# Shaping a nanobody against a recombinase domain

The target was a recombinase domain-containing protein from Oscillospiraceae, and its sequence here may represent a single domain. The site lay on a helical surface, rich in glutamate, and the adjoining loops.

Target sequence: MIVKLSPLESKIFGKVCYGFRRDKNKSVETVEPEAEIVREIFGLYLSGNSLEKIQEHLRKQGIPSPSGRTVWSRDVLNKLLNNYKYTFGVIDHTTYFAVEEMKSNRCRNPNRNIEDDEEWNVQVNLNYYGPTL

Starting nanobody: EVQLVESGGGLVQPGGSLRLSCVGSGRTDSIFSMGWYRQAPGQEPEFLARITGSGGTYYADSVKGRFTISRDLAKSTVYLQMDYLKPEDTAVYYCNALLSDTWRDAWGQGTQVTVSS

Predicted structure:
Amino acid sequence: MIVKLSPLESKIFGKVCYGFRRDKNKSVETVEPEAEIVREIFGLYLSGNSLEKIQEHLRKQGIPSPSGRTVWSRDVLNKLLNNYKYTFGVIDHTTYFAVEEMKSNRCRNPNRNIEDDEEWNVQVNLNYYGPTL
Amino acid sequence: EVQLVESGGGLVQPGGSLRLSCVGSGRTDSIFSMGWYRQAPGQEPEFLARITGSGGTYYADSVKGRFTISRDLAKSTVYLQMDYLKPEDTAVYYCNALLSDTWRDAWGQGTQVTVSS
Repeated sequence: MIVKLSPLESKIFGKVCYGFRRDKNKSVETVEPEAEIVREIFGLYLSGNSLEKIQEHLRKQGIPSPSGRTVWSRDVLNKLLNNYKYTFGVIDHTTYFAVEEMKSNRCRNPNRNIEDDEEWNVQVNLNYYGPTL
Repeated sequence: EVQLVESGGGLVQPGGSLRLSCVGSGRTDSIFSMGWYRQAPGQEPEFLARITGSGGTYYADSVKGRFTISRDLAKSTVYLQMDYLKPEDTAVYYCNALLSDTWRDAWGQGTQVTVSS
């Protein structure tokens, strides 16, 4: 089901990314085949999978990266998981902040997949809060 | 719990066609996507095609243009139309479902496809 953002939301959304497009009226809407993949990536991450396992999962399913490559890069997955814009009709805020919490916990818990995603904990993404912040 | 049952396999001559079916039962509302894989004796499993809830389709390069995945949502059924079959398409064909509640796979028991003159 395509989700269309309100005129105000569309104005503040900024540049579209994987899962979104603008129509002729500058309204932002979801691209549902892509939005489904975003939801899958968030779900896989919340289930405890490393970025490496998510890469392999998507490859095995034949799902190309946003640029059409066979394998999704870790950088693209990391940016996707940090992108607050997906709360505009792709995932809910609870899901987004659960992922953020899980990234923090992986860094602090030495018995989990601590070697995965070490670089995530130093990333600051001001786009998290959108243009109005 | 999701159960998958494949059907439609058999013996076919080179250049022929077959249509495989996979019927899902159980908690089919948990199915995120369904796909087809195959395995020939002594070889690794190979991804063929996948269809998602929105109807998005994905194909391995080796079968693009010859194989077509489709679905009937009312029947919880996915199909693989295989055209221009070659002897190297001989394998056991498996249906797969990705489940959105666990993000794990469910697999069917497989159906044999043999392409031979």

Residues are numbered sequentially along each chain, without an antibody numbering scheme. All structures and binding outcomes are predictions, with no affinity measurements behind them.

In the starting model, the binder's CDR2 loop hydrogen-bonded to target Glu36, while Phe32 of CDR1 and Leu98 and Trp103 of CDR3 packed around target Glu40. The framework and CDR2 covered target Lys60 to Pro64. Each candidate was made from, and compared with, the best design so far.

## Candidate 1

Ser54→Gly, Thr57→Lys and Tyr58→Phe, all in CDR2, lowered predicted affinity. Ser54 had hydrogen-bonded to target Glu36, Tyr58 had packed against target Ile63 and Pro64, and Thr57 had no steady partner. The candidate could not be placed reliably. Losing the serine hydroxyl may have mattered, but the three swaps were not separated.

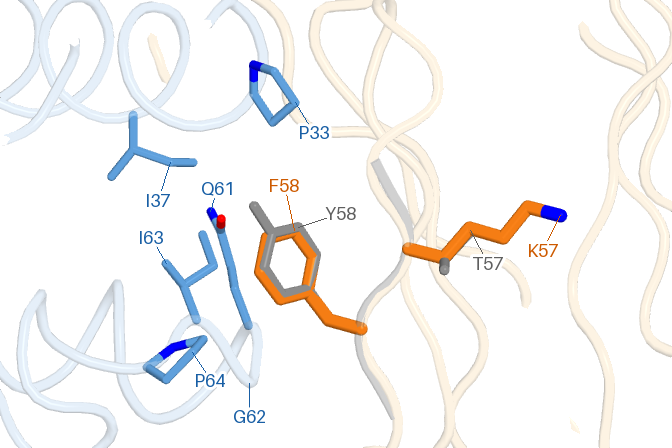
Tyr58→Phe and Thr57→Lys are overlaid on the earlier pose near target Pro33, Ile37 and Gln61 to Pro64, with old side chains gray, new ones orange and target residues blue. Dashes in these pictures mark polar contacts in a single prediction; only those that persist from model to model count as bonds in the text.

## Candidate 2

Arg104→Asn in CDR3 gave a poorer predicted binder. The arginine had made no lasting contact with the target, yet the binding pose became uncertain without it. The contacts did not explain the loss.

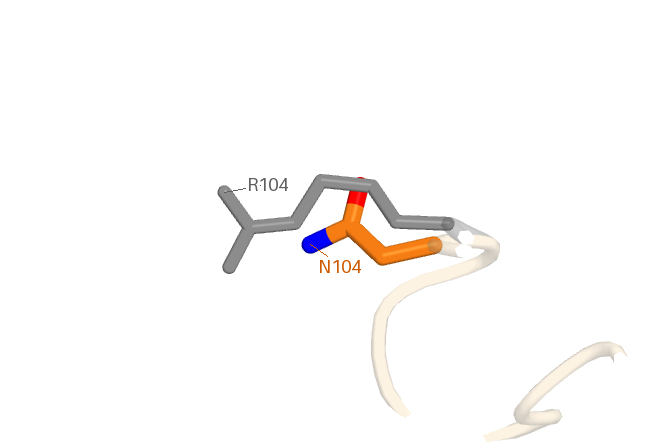
Arg104→Asn is overlaid on the earlier pose, with no target residue close enough to draw.

## Candidate 3

The predicted effect of Asp29→Ser in CDR1 was negative. Removing a negative charge might seem helpful against an acidic site, but Asp29 had no steady target contact. No dependable pose emerged, for reasons that remained unclear, and the starting design was kept.

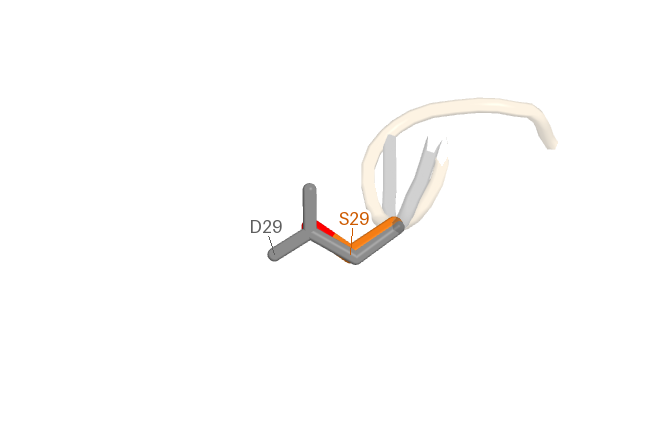
Asp29→Ser is overlaid on the earlier pose, with no target residue nearby.

## Candidate 4

With Phe32→His in CDR1 and Arg104→Asn and Asp105→Phe in CDR3, predicted affinity rose sharply. Phe32 had only packed against target Glu36 and Glu40. Histidine kept that packing and added hydrogen bonds to Glu40 and the backbone of Glu36, as its ring nitrogens allow. Positions 104 and 105 had lacked steady partners, but Asn104 now hydrogen-bonded to the backbone of target Asn127, and Phe105 lay against target His57 and Tyr128.

The pose also shifted. Binder Arg50 gained a salt bridge to target Glu40, and binder Tyr37 moved its hydrogen bond from the backbone of target Lys60 to Gln61. No single swap could take the credit, although Asn104, unfavorable alone in candidate 2, apparently depended on its context. All three were carried forward.

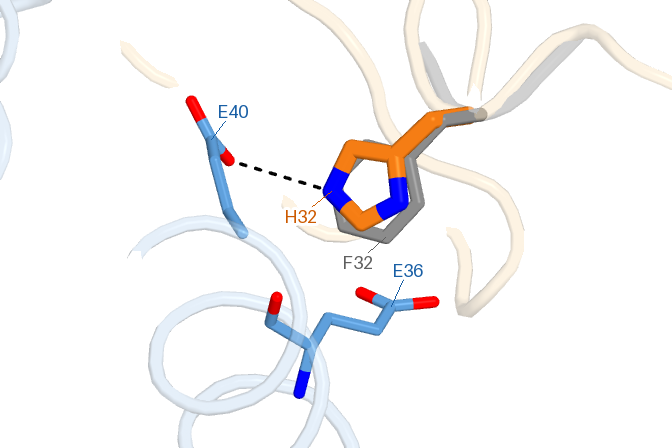
Phe32→His is shown beside target Glu36 and Glu40, with the old binder overlaid on the new pose.

## Candidate 5

Arg50→Ser in CDR2, with Trp103→Tyr and Asn104→Arg in CDR3, was computed to be strongly unfavorable, and the pose became unreliable. Serine could not replace the salt bridge from Arg50 to target Glu40. Tyrosine offered a smaller ring where Trp103 had covered target Arg39, Glu40 and Gly43, and Asn104 had bonded to the target backbone. Any of these changes could have contributed.

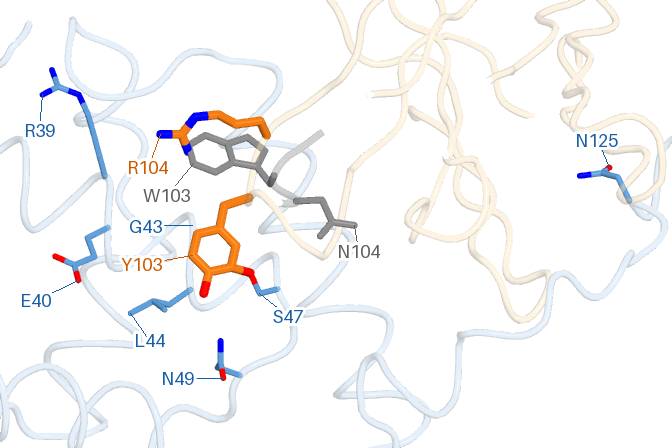
Trp103→Tyr and Asn104→Arg are shown near target Arg39, Glu40, Gly43, Leu44 and Asn125.

## Candidate 6

The modelled interaction became much weaker with Ser54→Lys in CDR2 and Leu98→Pro in CDR3. Ser54 had touched target Glu32 and hydrogen-bonded to Glu36, while Leu98 had rested on target Glu40. The candidate found no clear position. Lysine had a suitable charge but may have been too long, and proline may have distorted the backbone.

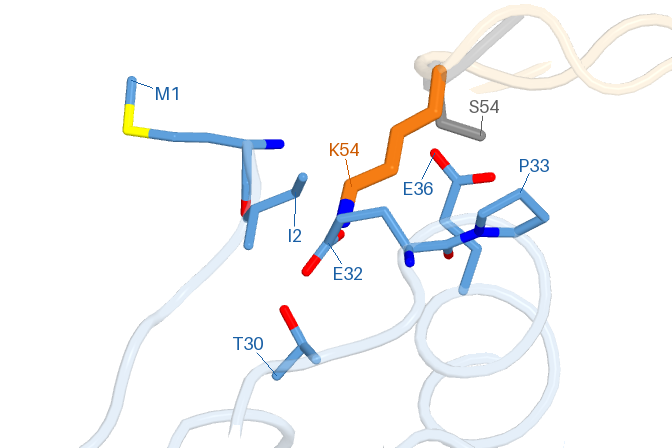
Ser54→Lys is overlaid on the earlier pose near target Glu32, Pro33 and Glu36.

## Candidate 7

Ser33→Ala in CDR1 produced a much better predicted binder. Neither residue made steady contact with the target, so the gain had no direct explanation at the interface. Removing the hydroxyl may have helped to settle neighboring His32. This candidate became the best design so far.

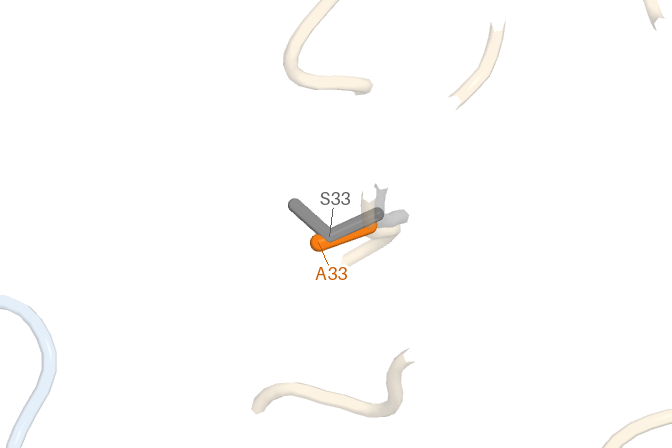
Ser33→Ala is shown with no target residue within drawing range.

## Candidate 8

Predicted affinity fell with Phe105→Lys in CDR3. The phenyl ring had packed against target His57, whereas lysine only grazed His57 and Gln61. In the shifted pose, the backbone of binder Thr102 bonded to target Ser47 and binder Trp103 touched target Arg39, but binder Tyr58 left target Pro64. A broad ring appeared to suit position 105 better than a flexible, charged chain.

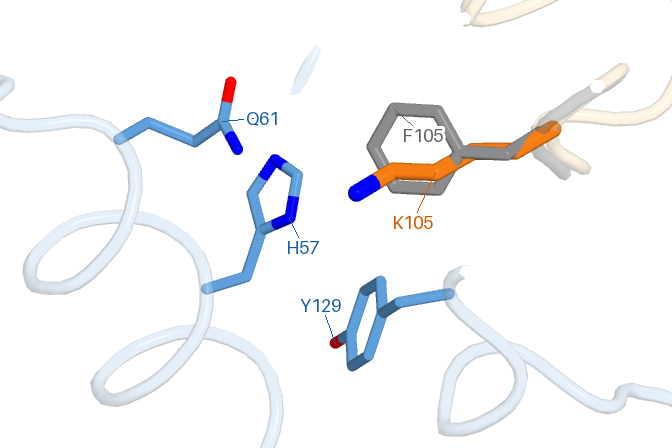
Phe105→Lys is shown near target His57, Gln61 and Tyr129, with the old binder overlaid on the new pose.

## Candidate 9

Thr52→Ser and Ser54→Asn in CDR2, with Leu98→Ile in CDR3, had a large negative predicted effect. Thr52 and Ser54 had both hydrogen-bonded to target Glu36, and Leu98 had packed on target Glu40. Each replacement kept similar chemistry, yet the pose was no longer well defined. Exact shape probably mattered at one or more of these positions.

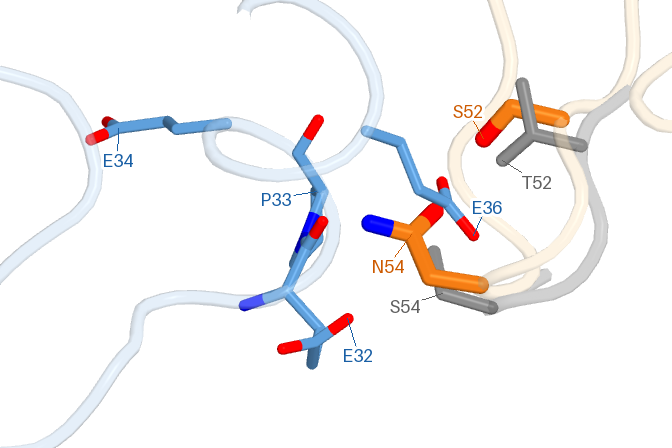
Ser54→Asn and Thr52→Ser are overlaid on the earlier pose near target Glu32, Pro33, Glu34 and Glu36.

## Candidate 10

Leu98→Ala alone, in CDR3, made a far poorer predicted binder, with no convincing pose. Leucine had packed against target Glu40, whose side chain carries nonpolar methylene groups as well as a charge. Alanine was probably too short to fill that space. A need for leucine's particular shape would also fit the proline and isoleucine results.

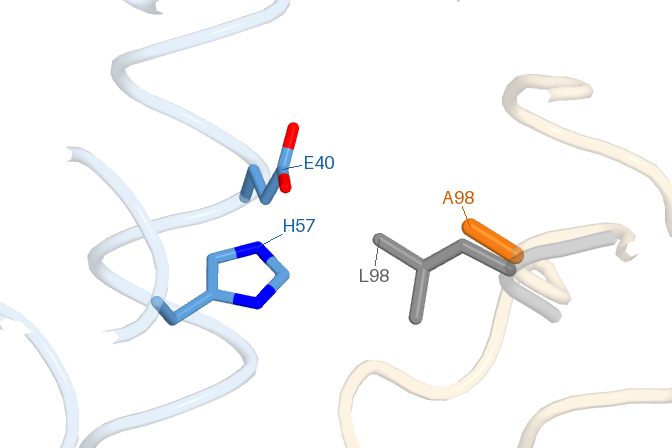
Leu98→Ala is overlaid on the earlier pose near target Glu40 and His57.

## Candidate 11

His32→Lys in CDR1 and Thr102→Ser in CDR3 cut predicted affinity steeply and left the binder's placement in doubt. Thr102 had only brushed target Ser47, whereas His32 had packed against and hydrogen-bonded to both target Glu36 and Glu40. The loss of histidine was therefore the likelier cause, though it was not isolated. Lysine's charge may have been no substitute for a compact polar ring.

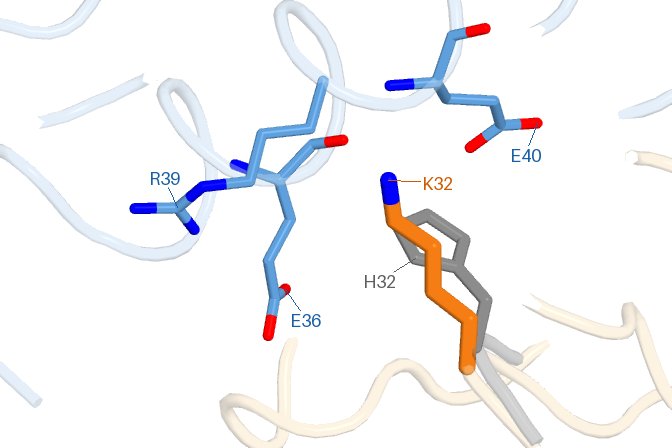
His32→Lys is overlaid on the earlier pose near target Glu36, Arg39 and Glu40.

## Candidate 12

Thr28→Ile in CDR1 and Gly56→Ala in CDR2 were together computed to be favorable. Position 28 had no steady target contact before or after. Gly56 had none either, but alanine's methyl group packed against the nonpolar ring of target Pro33.

Elsewhere, binder Gln39 hydrogen-bonded to target Thr132, the backbone of binder Gly53 bonded to target Glu36, and binder Trp103 packed on target Arg39. Ala56 offered the more direct explanation, but it was not tried alone. Both swaps were carried forward.

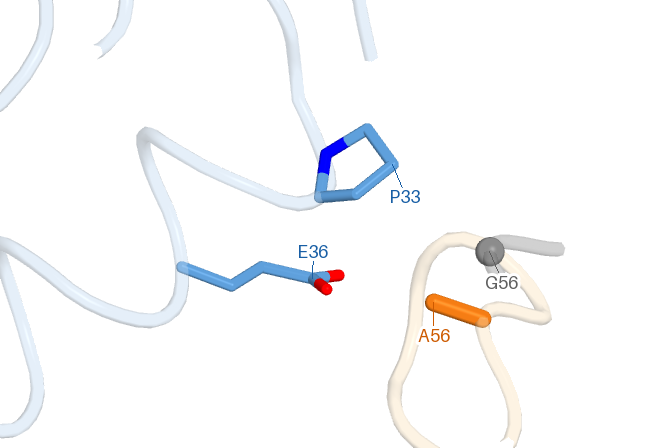
Gly56→Ala is shown beside target Pro33 and Glu36.

## Candidate 13

Leu98→Arg and Phe105→Ile, both in CDR3, greatly weakened the modelled interaction. Leu98 had lain against target Glu40, and Phe105 against target His57 and Tyr128. Arginine could in principle have paired with the glutamate, but no credible pose formed. It may have crowded the space, while isoleucine lacked the flat face that suits aromatic partners.

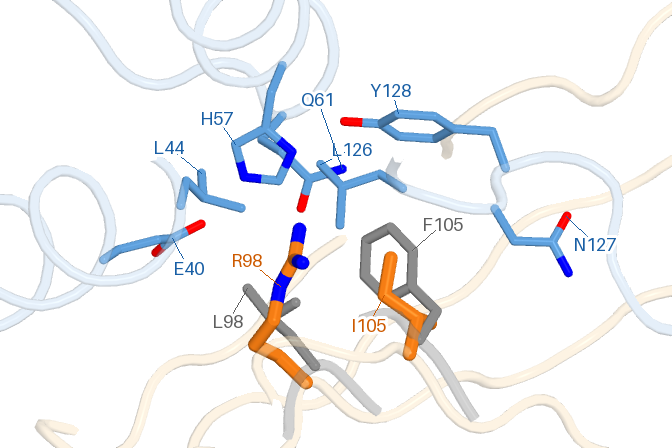
Phe105→Ile and Leu98→Arg are overlaid on the earlier pose near target Glu40, Leu44, His57 and Tyr128.

## Candidate 14

Predicted affinity dropped heavily with His32→Asp in CDR1 and Gly53→Val in CDR2, and the pose was unresolved. Aspartate put a negative charge where histidine had bonded to target Glu36 and Glu40, inviting repulsion. Valine added bulk where the glycine backbone had bonded to target Glu36. Either could have disrupted the fit.

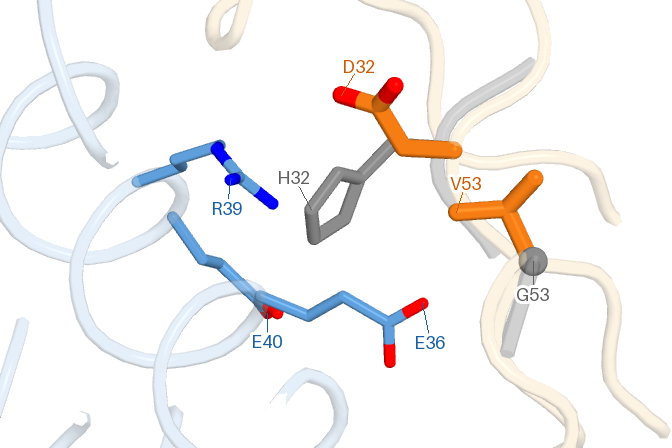
His32→Asp and Gly53→Val are overlaid on the earlier pose near target Glu36, Arg39 and Glu40.

## Candidate 15

His32→Phe in CDR1 and Thr52→Arg in CDR2 yielded a much poorer predicted binder. The restored phenylalanine could not make histidine's hydrogen bonds to target Glu36 and Glu40, and arginine was far longer than the threonine that had bonded to Glu36. The model settled on no reliable arrangement, and the two effects could not be separated.

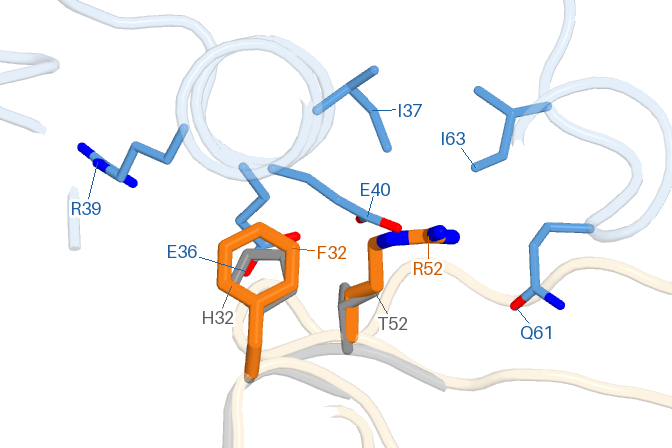
His32→Phe and Thr52→Arg are overlaid on the earlier pose near target Glu36, Ile37, Glu40 and Gln61.

## Candidate 16

The predicted effect of Arg50→Lys and Gly53→Ala in CDR2, with Leu98→Tyr in CDR3, was strongly negative, and no trustworthy pose remained. Arg50 had bridged to target Glu40, hydrogen-bonded to Gln61 and packed on Ile63. Lysine kept the charge but lacked the guanidinium group that can serve several partners. The other swaps added bulk beside target Glu36 and Glu40, so crowding was also plausible.

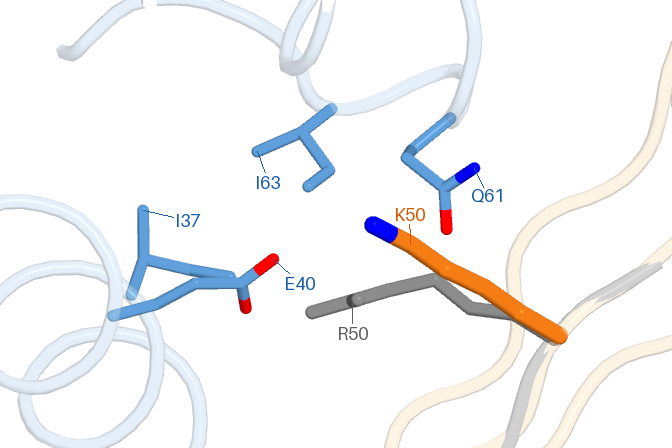
Arg50→Lys is overlaid on the earlier pose near target Ile37, Glu40, Gln61 and Ile63.

## Candidate 17

Arg50→Lys and Ser54→Lys in CDR2, with Trp103→Tyr in CDR3, were computed to be highly unfavorable. Arg50 had paired with target Glu40, Ser54 had bonded to Glu36, and Trp103 had spanned target Arg39, Glu40, Gly43 and Leu44. The pose was again uncertain, suggesting that added positive charge could not offset changes in fit.

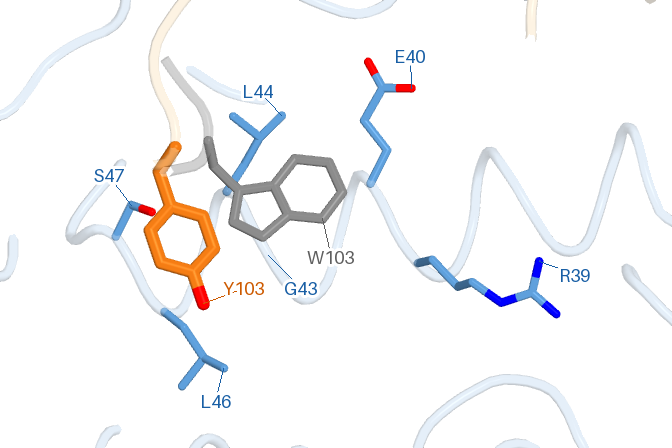
Trp103→Tyr is overlaid on the earlier pose near target Arg39, Glu40, Gly43 and Leu44.

## The resulting design

Candidate 12 was the best overall, a far better predicted binder than the start, with a confidently modelled interface. It carried Thr28→Ile, Phe32→His, Ser33→Ala, Gly56→Ala, Arg104→Asn and Asp105→Phe.

Final sequence: EVQLVESGGGLVQPGGSLRLSCVGSGRIDSIHAMGWYRQAPGQEPEFLARITGSGATYYADSVKGRFTISRDLAKSTVYLQMDYLKPEDTAVYYCNALLSDTWNFAWGQGTQVTVSS

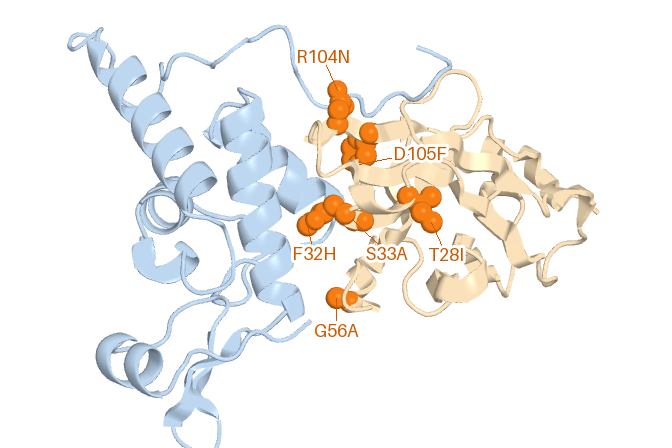
The final complex shows the target in pale blue, the binder in pale orange and the side chains that differ from the start as orange spheres.

## What this target wants from a binder

The predictions favored closely fitted polar groups around target Glu36 and Glu40. On the binder, these were a polar ring at His32, a guanidinium group at Arg50, small hydroxyl side chains at Thr52 and Ser54, and the backbone of Gly53. Leu98 and the broad ring of Trp103 supplied the surrounding packing.

Beyond that center, the models favored a small nonpolar side chain at Ala56 against target Pro33, and aromatic rings at Tyr58 against target Ile63 and Pro64 and at Phe105 against target His57 and Tyr128. Binder Asn104 bonded to the backbone of target Asn125 and Asn127, while framework residues, including Tyr37, Gln39, Tyr94 and Trp107, held the target's C-terminal tail. Ala33 helped without any steady contact.

The clearest swaps to avoid were Leu98→Ala and Phe105→Lys, each unfavorable on its own in the predictions. Evidence from combined swaps also argued against an acid at binder position 32, added bulk at 53, a smaller ring at 103, and lysine or arginine introduced merely to match the site's negative charge.